Redesigning a minibinder for a nucleotidyl transferase domain protein

The starting design is a 70-residue minibinder that lays its first strand alongside a strand of its target, a nucleotidyl transferase domain-containing protein from the DPANN group. All structures and binding changes described here are computed, not measured.

Target sequence: MLEKMIKKAIILAGGKGERLRPLTYETPKPLLEFRGKMMIEHIFEMLKREGIIDVTLTLCYLPEVFKERLGDGSKFGLNINYVVENEPLGTAGFLRSMPLTETTFVINSDVFFTNFDVKTFLAKHKKFTAEGAYATLALAYVENTQGLGTVKLNGERIEDFIEKEQVSNYVNAGHYLLEPSVMKIIKDLSLDKKKIMFETDIFPKLAEKGKLFAYLSDAEWIHIRDLEAYEKLKD

Starting binder sequence: MIKRILYVRPNNLSPELVEALRKAGKNASGLAEKLKKELKKVFPGDYESVRFIEITPDGKQVKVEAKLKN

Folding the sequences together gives this model.
Amino acid sequence: MLEKMIKKAIILAGGKGERLRPLTYETPKPLLEFRGKMMIEHIFEMLKREGIIDVTLTLCYLPEVFKERLGDGSKFGLNINYVVENEPLGTAGFLRSMPLTETTFVINSDVFFTNFDVKTFLAKHKKFTAEGAYATLALAYVENTQGLGTVKLNGERIEDFIEKEQVSNYVNAGHYLLEPSVMKIIKDLSLDKKKIMFETDIFPKLAEKGKLFAYLSDAEWIHIRDLEAYEKLKD
Amino acid sequence: MIKRILYVRPNNLSPELVEALRKAGKNASGLAEKLKKELKKVFPGDYESVRFIEITPDGKQVKVEAKLKN
């Protein structure tokens, strides 16, 4: 079977990384060195390994540093396009003006797995779309859920998604497969709402409608939330 | 109004458009509609206007200012 792979990935890289100051005053968080390369290169390696080479970075903070260091992506085996926003629009704000037209892999730039099984993630998502999914989130199990979106599961369906409250030890791992049908939720949002967050505006509504599914990953998940985590985990 | 700066690889645009933009430089306003149409293939969206800024000095990216409908 020659089913189409996911062809497009979007990496959300617009944050200021204030919790890693002073390191982030002149270097965006995804470009900080971590275990021998820039943090974002760990994401690039996963994508390249899986043949997902068409990548868009959504930028806001220090966009010229990204372009200087990453160029067009060819030195990483990728094709990188950039969308630079002049103000923070939230993790999902780009969707107002850049709607999804195909299944898209969306990735937060401050998290990565050391050995993520993209093929199983895609296969699970395909199964879930036949069951009505608009989106599938990769989840990680953590003991400390502070500052993370947690979920309540009913089998493989996410029954409830609550940003920054602990309803379980399963957290949003910052890796999403999104269908164009997610745009139905965007369409219903107020035109005056400038910031749109996946975590508060999209995922909870998808869960309420039974359209949000979970892939439970057992791969090591790394979240560089602040300077303490960075110093502890960099080795 | 939401303004964005887009950086697109030339290979994501038709070769004819890229060459026309290179030749026109700062006088590329007449190419704006064709540029908008082709940019929608890379960055789907409802663009009010686009403005070519430059092909970057290394030749690897086309820099565009886009104004998006709200």

The binder's Ile5 and Tyr7 form backbone hydrogen bonds with the target's Val84 and Tyr82. At one end of this pairing, binder Arg4 meets target Glu85 and Ser97. At the other, binder Arg9, Lys60 and Gln61 gather around the target loop bearing Gly71 and Asp72. Alongside, binder Phe43 rests on a largely nonpolar patch.

The first variant changes Ala28 to Leu, and its predicted engagement of the target intensifies. Neither side chain at this loop position steadily touches the target, and binder Ile2 loses its contact with target Leu89, so the contacts do not explain the gain. Leu28 is carried forward.

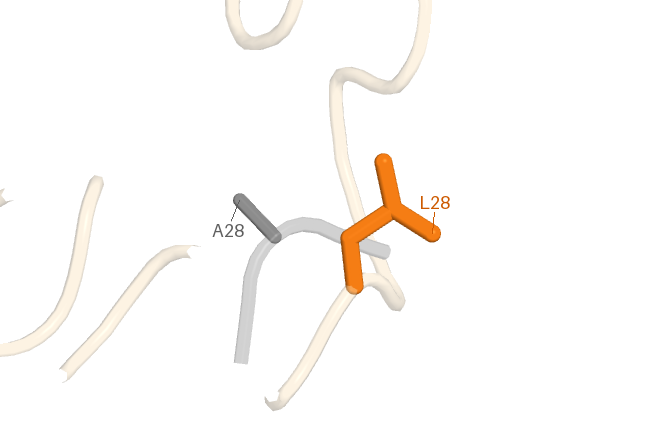
Ala28 to Leu, with the old side chain gray and the new one orange; target residues, blue in other close-ups, are too distant to draw. These views use one predicted model apiece and draw its polar contacts as dashes; the discussion ignores those that don't recur across predictions.

With Gln61 to Lys and Lys63 to Glu, the binder is predicted to hold the target far less firmly. Gln61, in a loop, hydrogen-bonds to the backbone of target Gly71 and leans on target Tyr82, while Lys63, in the third strand, grazes target Glu64. The variant cannot be placed reliably, and the two effects cannot be separated. Both substitutions are dropped.

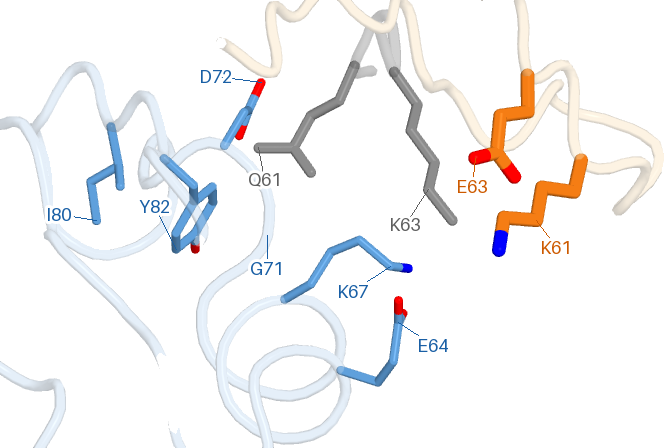
Gln61 to Lys and Lys63 to Glu, laid onto the earlier pose, near target Glu64, Gly71, Asp72 and Tyr82.

Once Leu6 is changed to Met, binding is expected to decrease relative to the best design so far. Leucine sits against target Val83, whereas methionine only brushes target Tyr82 and Val83. Elsewhere, binder Arg4 stops packing against target Glu85, and binder Val42 gains a backbone hydrogen bond to target Lys8. Branched leucine probably fits this strand position better than flexible methionine, and it stays.

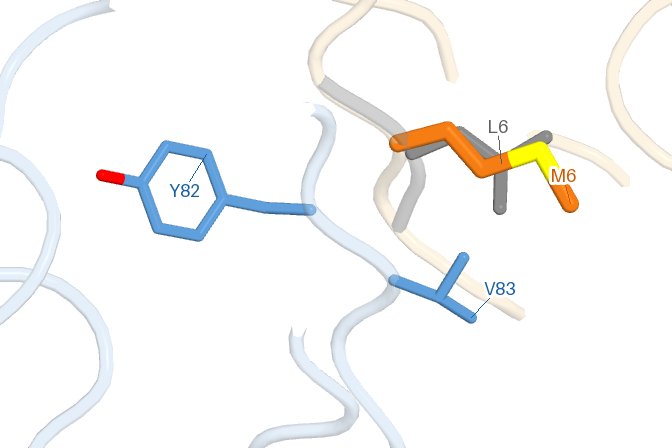
Leu6 to Met, beside target Tyr82 and Val83.

Modelled engagement by the Ile53 to Val variant is essentially unchanged. The substitution trims one carbon from a second-strand position that has no lasting target contact either way. Ile53 is retained.

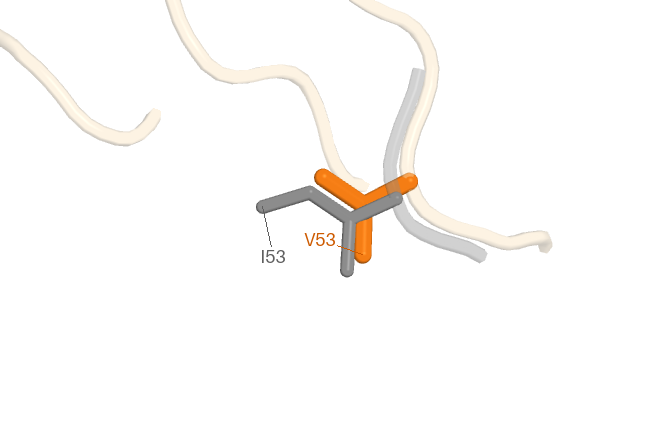
Ile53 to Val, with no target residue near enough to draw.

With Arg9 to Lys, the computed hold on the target is much weaker. Arg9 reaches from a loop to form a salt bridge with target Asp72 and a hydrogen bond with target Asn79. Lysine keeps the charge, yet the variant has no dependable binding arrangement. This suggests that arginine's broad guanidinium group, with its several hydrogen-bond donors, matters beyond charge. Arg9 stays.

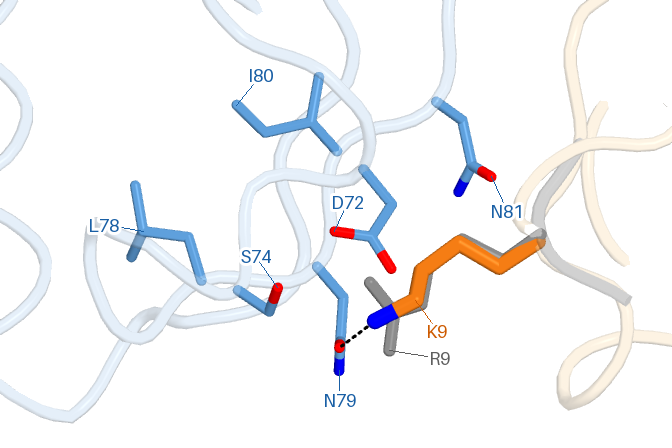
Arg9 to Lys, near target Asp72, Asn79 and Asn81.

Changing Phe43 to Lys is expected to reduce binding sharply. The phenylalanine ring covers target Thr56, Asn81, Val83 and Met98, and without it the binder's placement becomes uncertain. Lysine probably both forfeits this packing and brings a charge to a surface poorly able to accommodate one. Phe43 is kept.

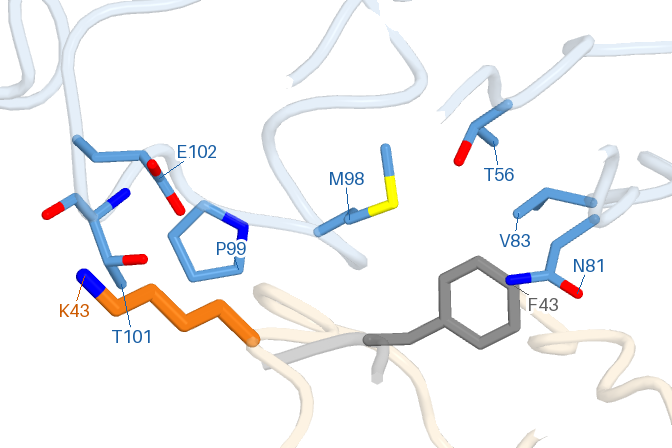
Phe43 to Lys, laid onto the earlier pose, near target Thr56, Asn81, Val83 and Met98.

Predicted engagement by the Gln61 to Arg variant falls steeply. No trustworthy arrangement replaces glutamine's contacts with target Gly71 and Tyr82. Although target Asp72 is nearby, both variants with a long, positive side chain here fare badly, suggesting that such residues fit poorly. Arginine is not adopted.

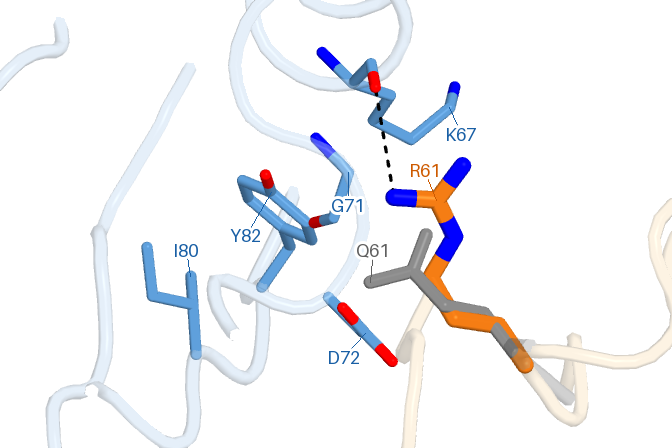
Gln61 to Arg, near target Lys67, Gly71, Asp72 and Tyr82.

With Lys60 to Tyr, the modelled binder grips far less firmly. Lys60 lies in a loop against target Asp72, and the variant finds no convincing way to dock. A bulky, neutral ring may suit this acidic neighbour less than a flexible, positive chain does. Lys60 remains.

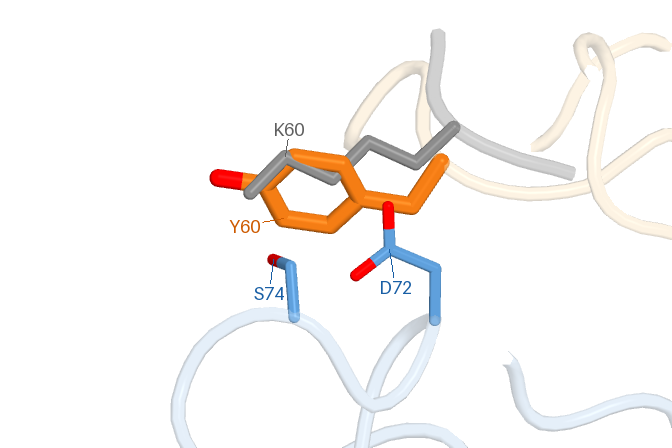
Lys60 to Tyr, near target Asp72 and Ser74.

Once Tyr7 is changed to Thr, a large decrease in binding is expected. Besides pairing its backbone, Tyr7 contacts target Lys67, Tyr82 and Val84 and, in the best design so far, hydrogen-bonds to target Glu64. The variant's position on the target is unclear, but threonine is probably too short to span these partners. Tyr7 stays.

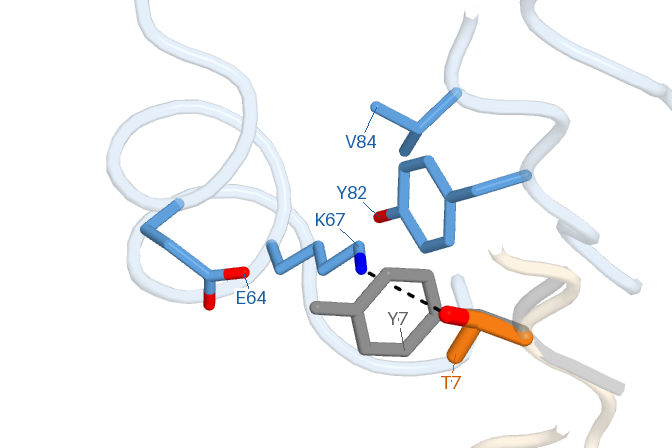
Tyr7 to Thr, among target Glu64, Lys67, Tyr82 and Val84.

Computed engagement by the Ile5 to Val variant stays about level. Valine gives up side-chain contact with target Val84 but preserves the backbone hydrogen bond, which appears to be the more important contribution. Ile5 is retained.

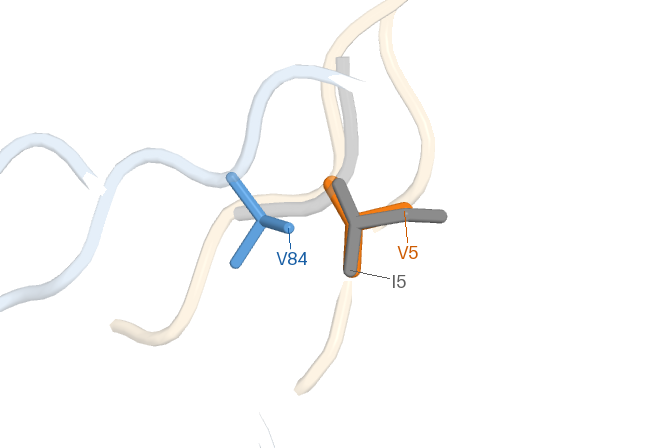
Ile5 to Val, beside target Val84.

With Arg4 to Tyr, the binder is predicted to hold the target more firmly. Like arginine, tyrosine touches target Val83 and Glu85 and hydrogen-bonds to target Ser97, but it also packs against target Leu89, Ser97 and Met98. Binder Leu68 now reaches that methionine too. The ring seems to fill a partly nonpolar pocket without sacrificing the polar contact. Tyr4 is carried forward.

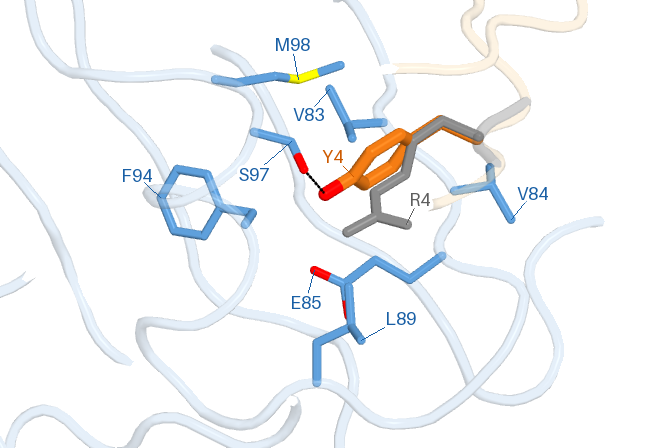
Arg4 to Tyr, among target Val83, Glu85, Leu89, Ser97 and Met98.

When Gln61 to Phe is combined with Asn70 to Arg, binding is expected to increase greatly. Phe61 gives up glutamine's hydrogen bond and lies across target Gly71, Asp72 and Tyr82. At the binder's end, Arg70 touches target Arg96 as asparagine does, but brings like charges together. Binder Arg9 also gains contact with target Ile80, while binder Phe43 loses target Asn81. Aromatic packing is a plausible source of the gain, though neither substitution is tested alone. Both are carried forward.

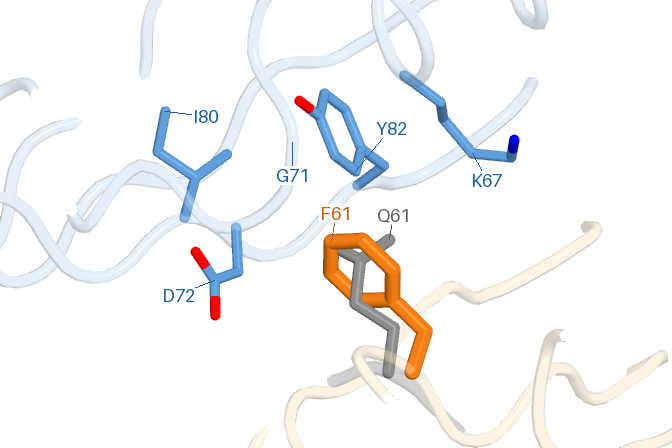
Gln61 to Phe, near target Gly71, Asp72 and Tyr82.

Predicted engagement by the Ala32 to Ile variant hardly changes. This second-helix position has no stable target contact with either residue, and a new hydrogen bond from binder Arg70 to the backbone of target Leu191 brings no evident benefit. Ala32 stays.

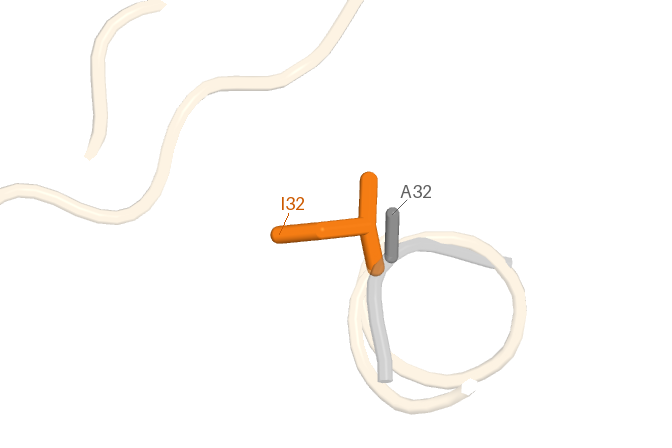
Ala32 to Ile, with no target residue close enough to show.

With Lys69 to Tyr, the modelled hold is about as firm as before. Both residues merely skim target Arg96 and Ser97, so the chemistry of this loop position probably counts for little. Lys69 is kept.

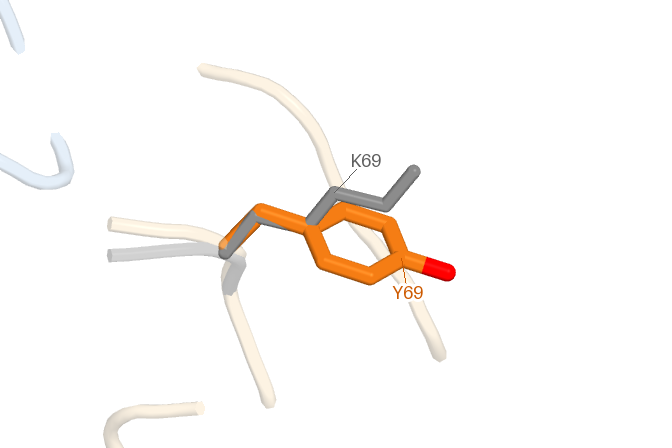
Lys69 to Tyr, with no target residue within drawing distance.

Once Tyr4 is changed to Trp, binding is expected to fall below that of the best design so far. Tryptophan keeps most of the packing but loses contact with target Leu89 and the hydrogen bond to target Ser97. Binder Leu68 also parts from target Met98, although binder Phe43 regains target Asn81. The pocket appears to reward shape and hydrogen bonding over sheer size. Tyr4 remains.

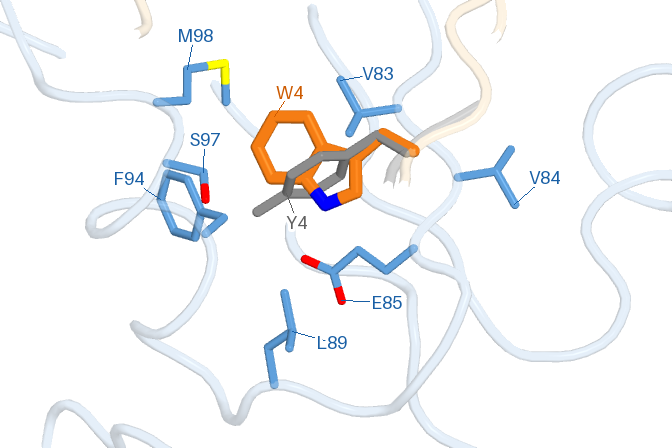
Tyr4 to Trp, among target Val83, Leu89, Phe94, Ser97 and Met98.

Computed engagement by the Ile5 to Thr variant is roughly unchanged. Like valine, threonine keeps only the backbone bond to target Val84, while binder Lys3 and Arg70 gain hydrogen bonds to target Asn86 and Leu191, respectively. Isoleucine, valine and threonine are all beta-branched and favor strands, which may explain the tolerance. Ile5 stays.

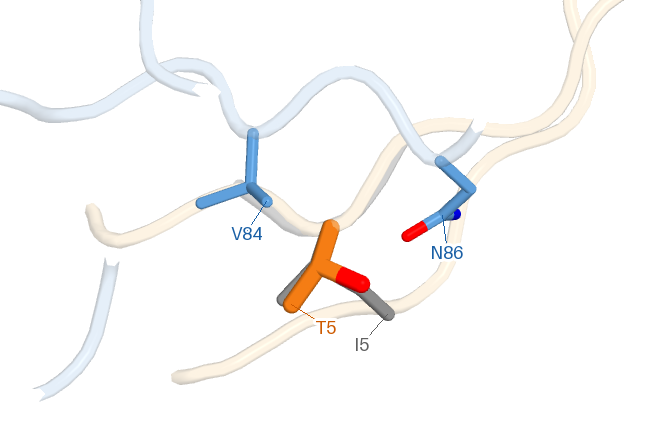
Ile5 to Thr, beside target Val84 and Asn86.

With Asn12 to Gly and Phe61 to Val, the binder is predicted to hold on much less firmly. Glycine removes a loop hydrogen bond to target Asn81, and valine makes none of the ring's contacts with target Gly71, Asp72 and Tyr82. Either loss, or both, could be responsible. New contacts from binder Phe43 to target Asn81 and binder Arg70 to target Leu191 do not compensate, and the pair is dropped.

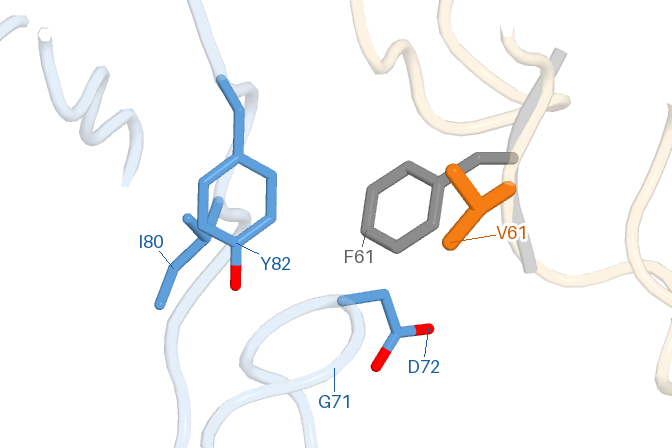
Phe61 to Val, near target Gly71, Asp72 and Tyr82.

After changing Val42 to Leu, binding is expected to stay about level. From the second helix, either side chain only grazes target Lys8 and Asn81, so the extra carbon seems to add little. Val42 is retained.

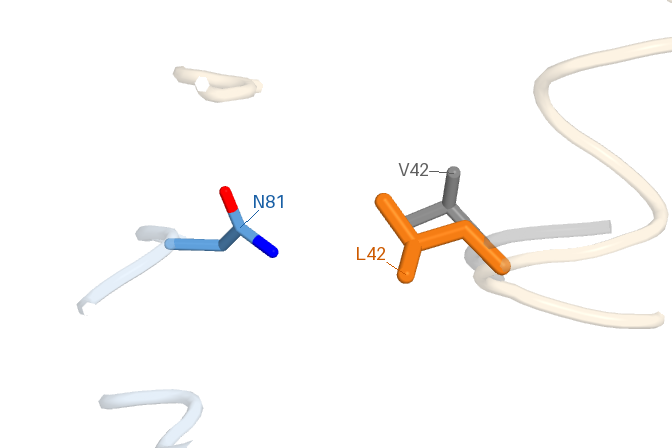
Val42 to Leu, near target Asn81.

The best design overall carries Ala28 to Leu, Arg4 to Tyr, Gln61 to Phe and Asn70 to Arg. It is predicted to bind far better than the start, with a confidently modelled interface.

Final binder sequence: MIKYILYVRPNNLSPELVEALRKAGKNLSGLAEKLKKELKKVFPGDYESVRFIEITPDGKFVKVEAKLKR

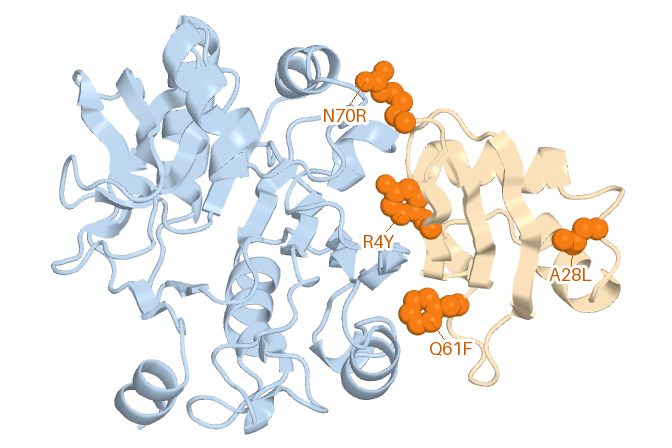
The final complex, with the target pale blue, the binder pale orange and side chains that differ from the start as orange spheres.

Against this target, the predictions favor a binder strand paired with the target's Tyr82 to Asn86 stretch. On that binder strand they prefer Tyr4, which combines ring packing with a hydrogen bond, a branched Leu6 and a long, aromatic Tyr7, while position 5 accepts any beta-branched residue. In the binder's loops they favor Arg9 and Lys60 beside target Asp72, and a nonpolar ring at position 43. They also favor Phe61, with Asn12 and Arg70 present, though those contributions are not separated, and Leu28, for reasons the contacts do not reveal.

The predictions argue against lysine at binder position 9 or 43, a positive side chain at 61, tyrosine at 60, threonine at 7, methionine at 6, tryptophan at 4, and shrinking 12 and 61 together. The substitutions tried at 32, 42, 53 and 69, which touch the target little or not at all, leave predicted binding about where it was.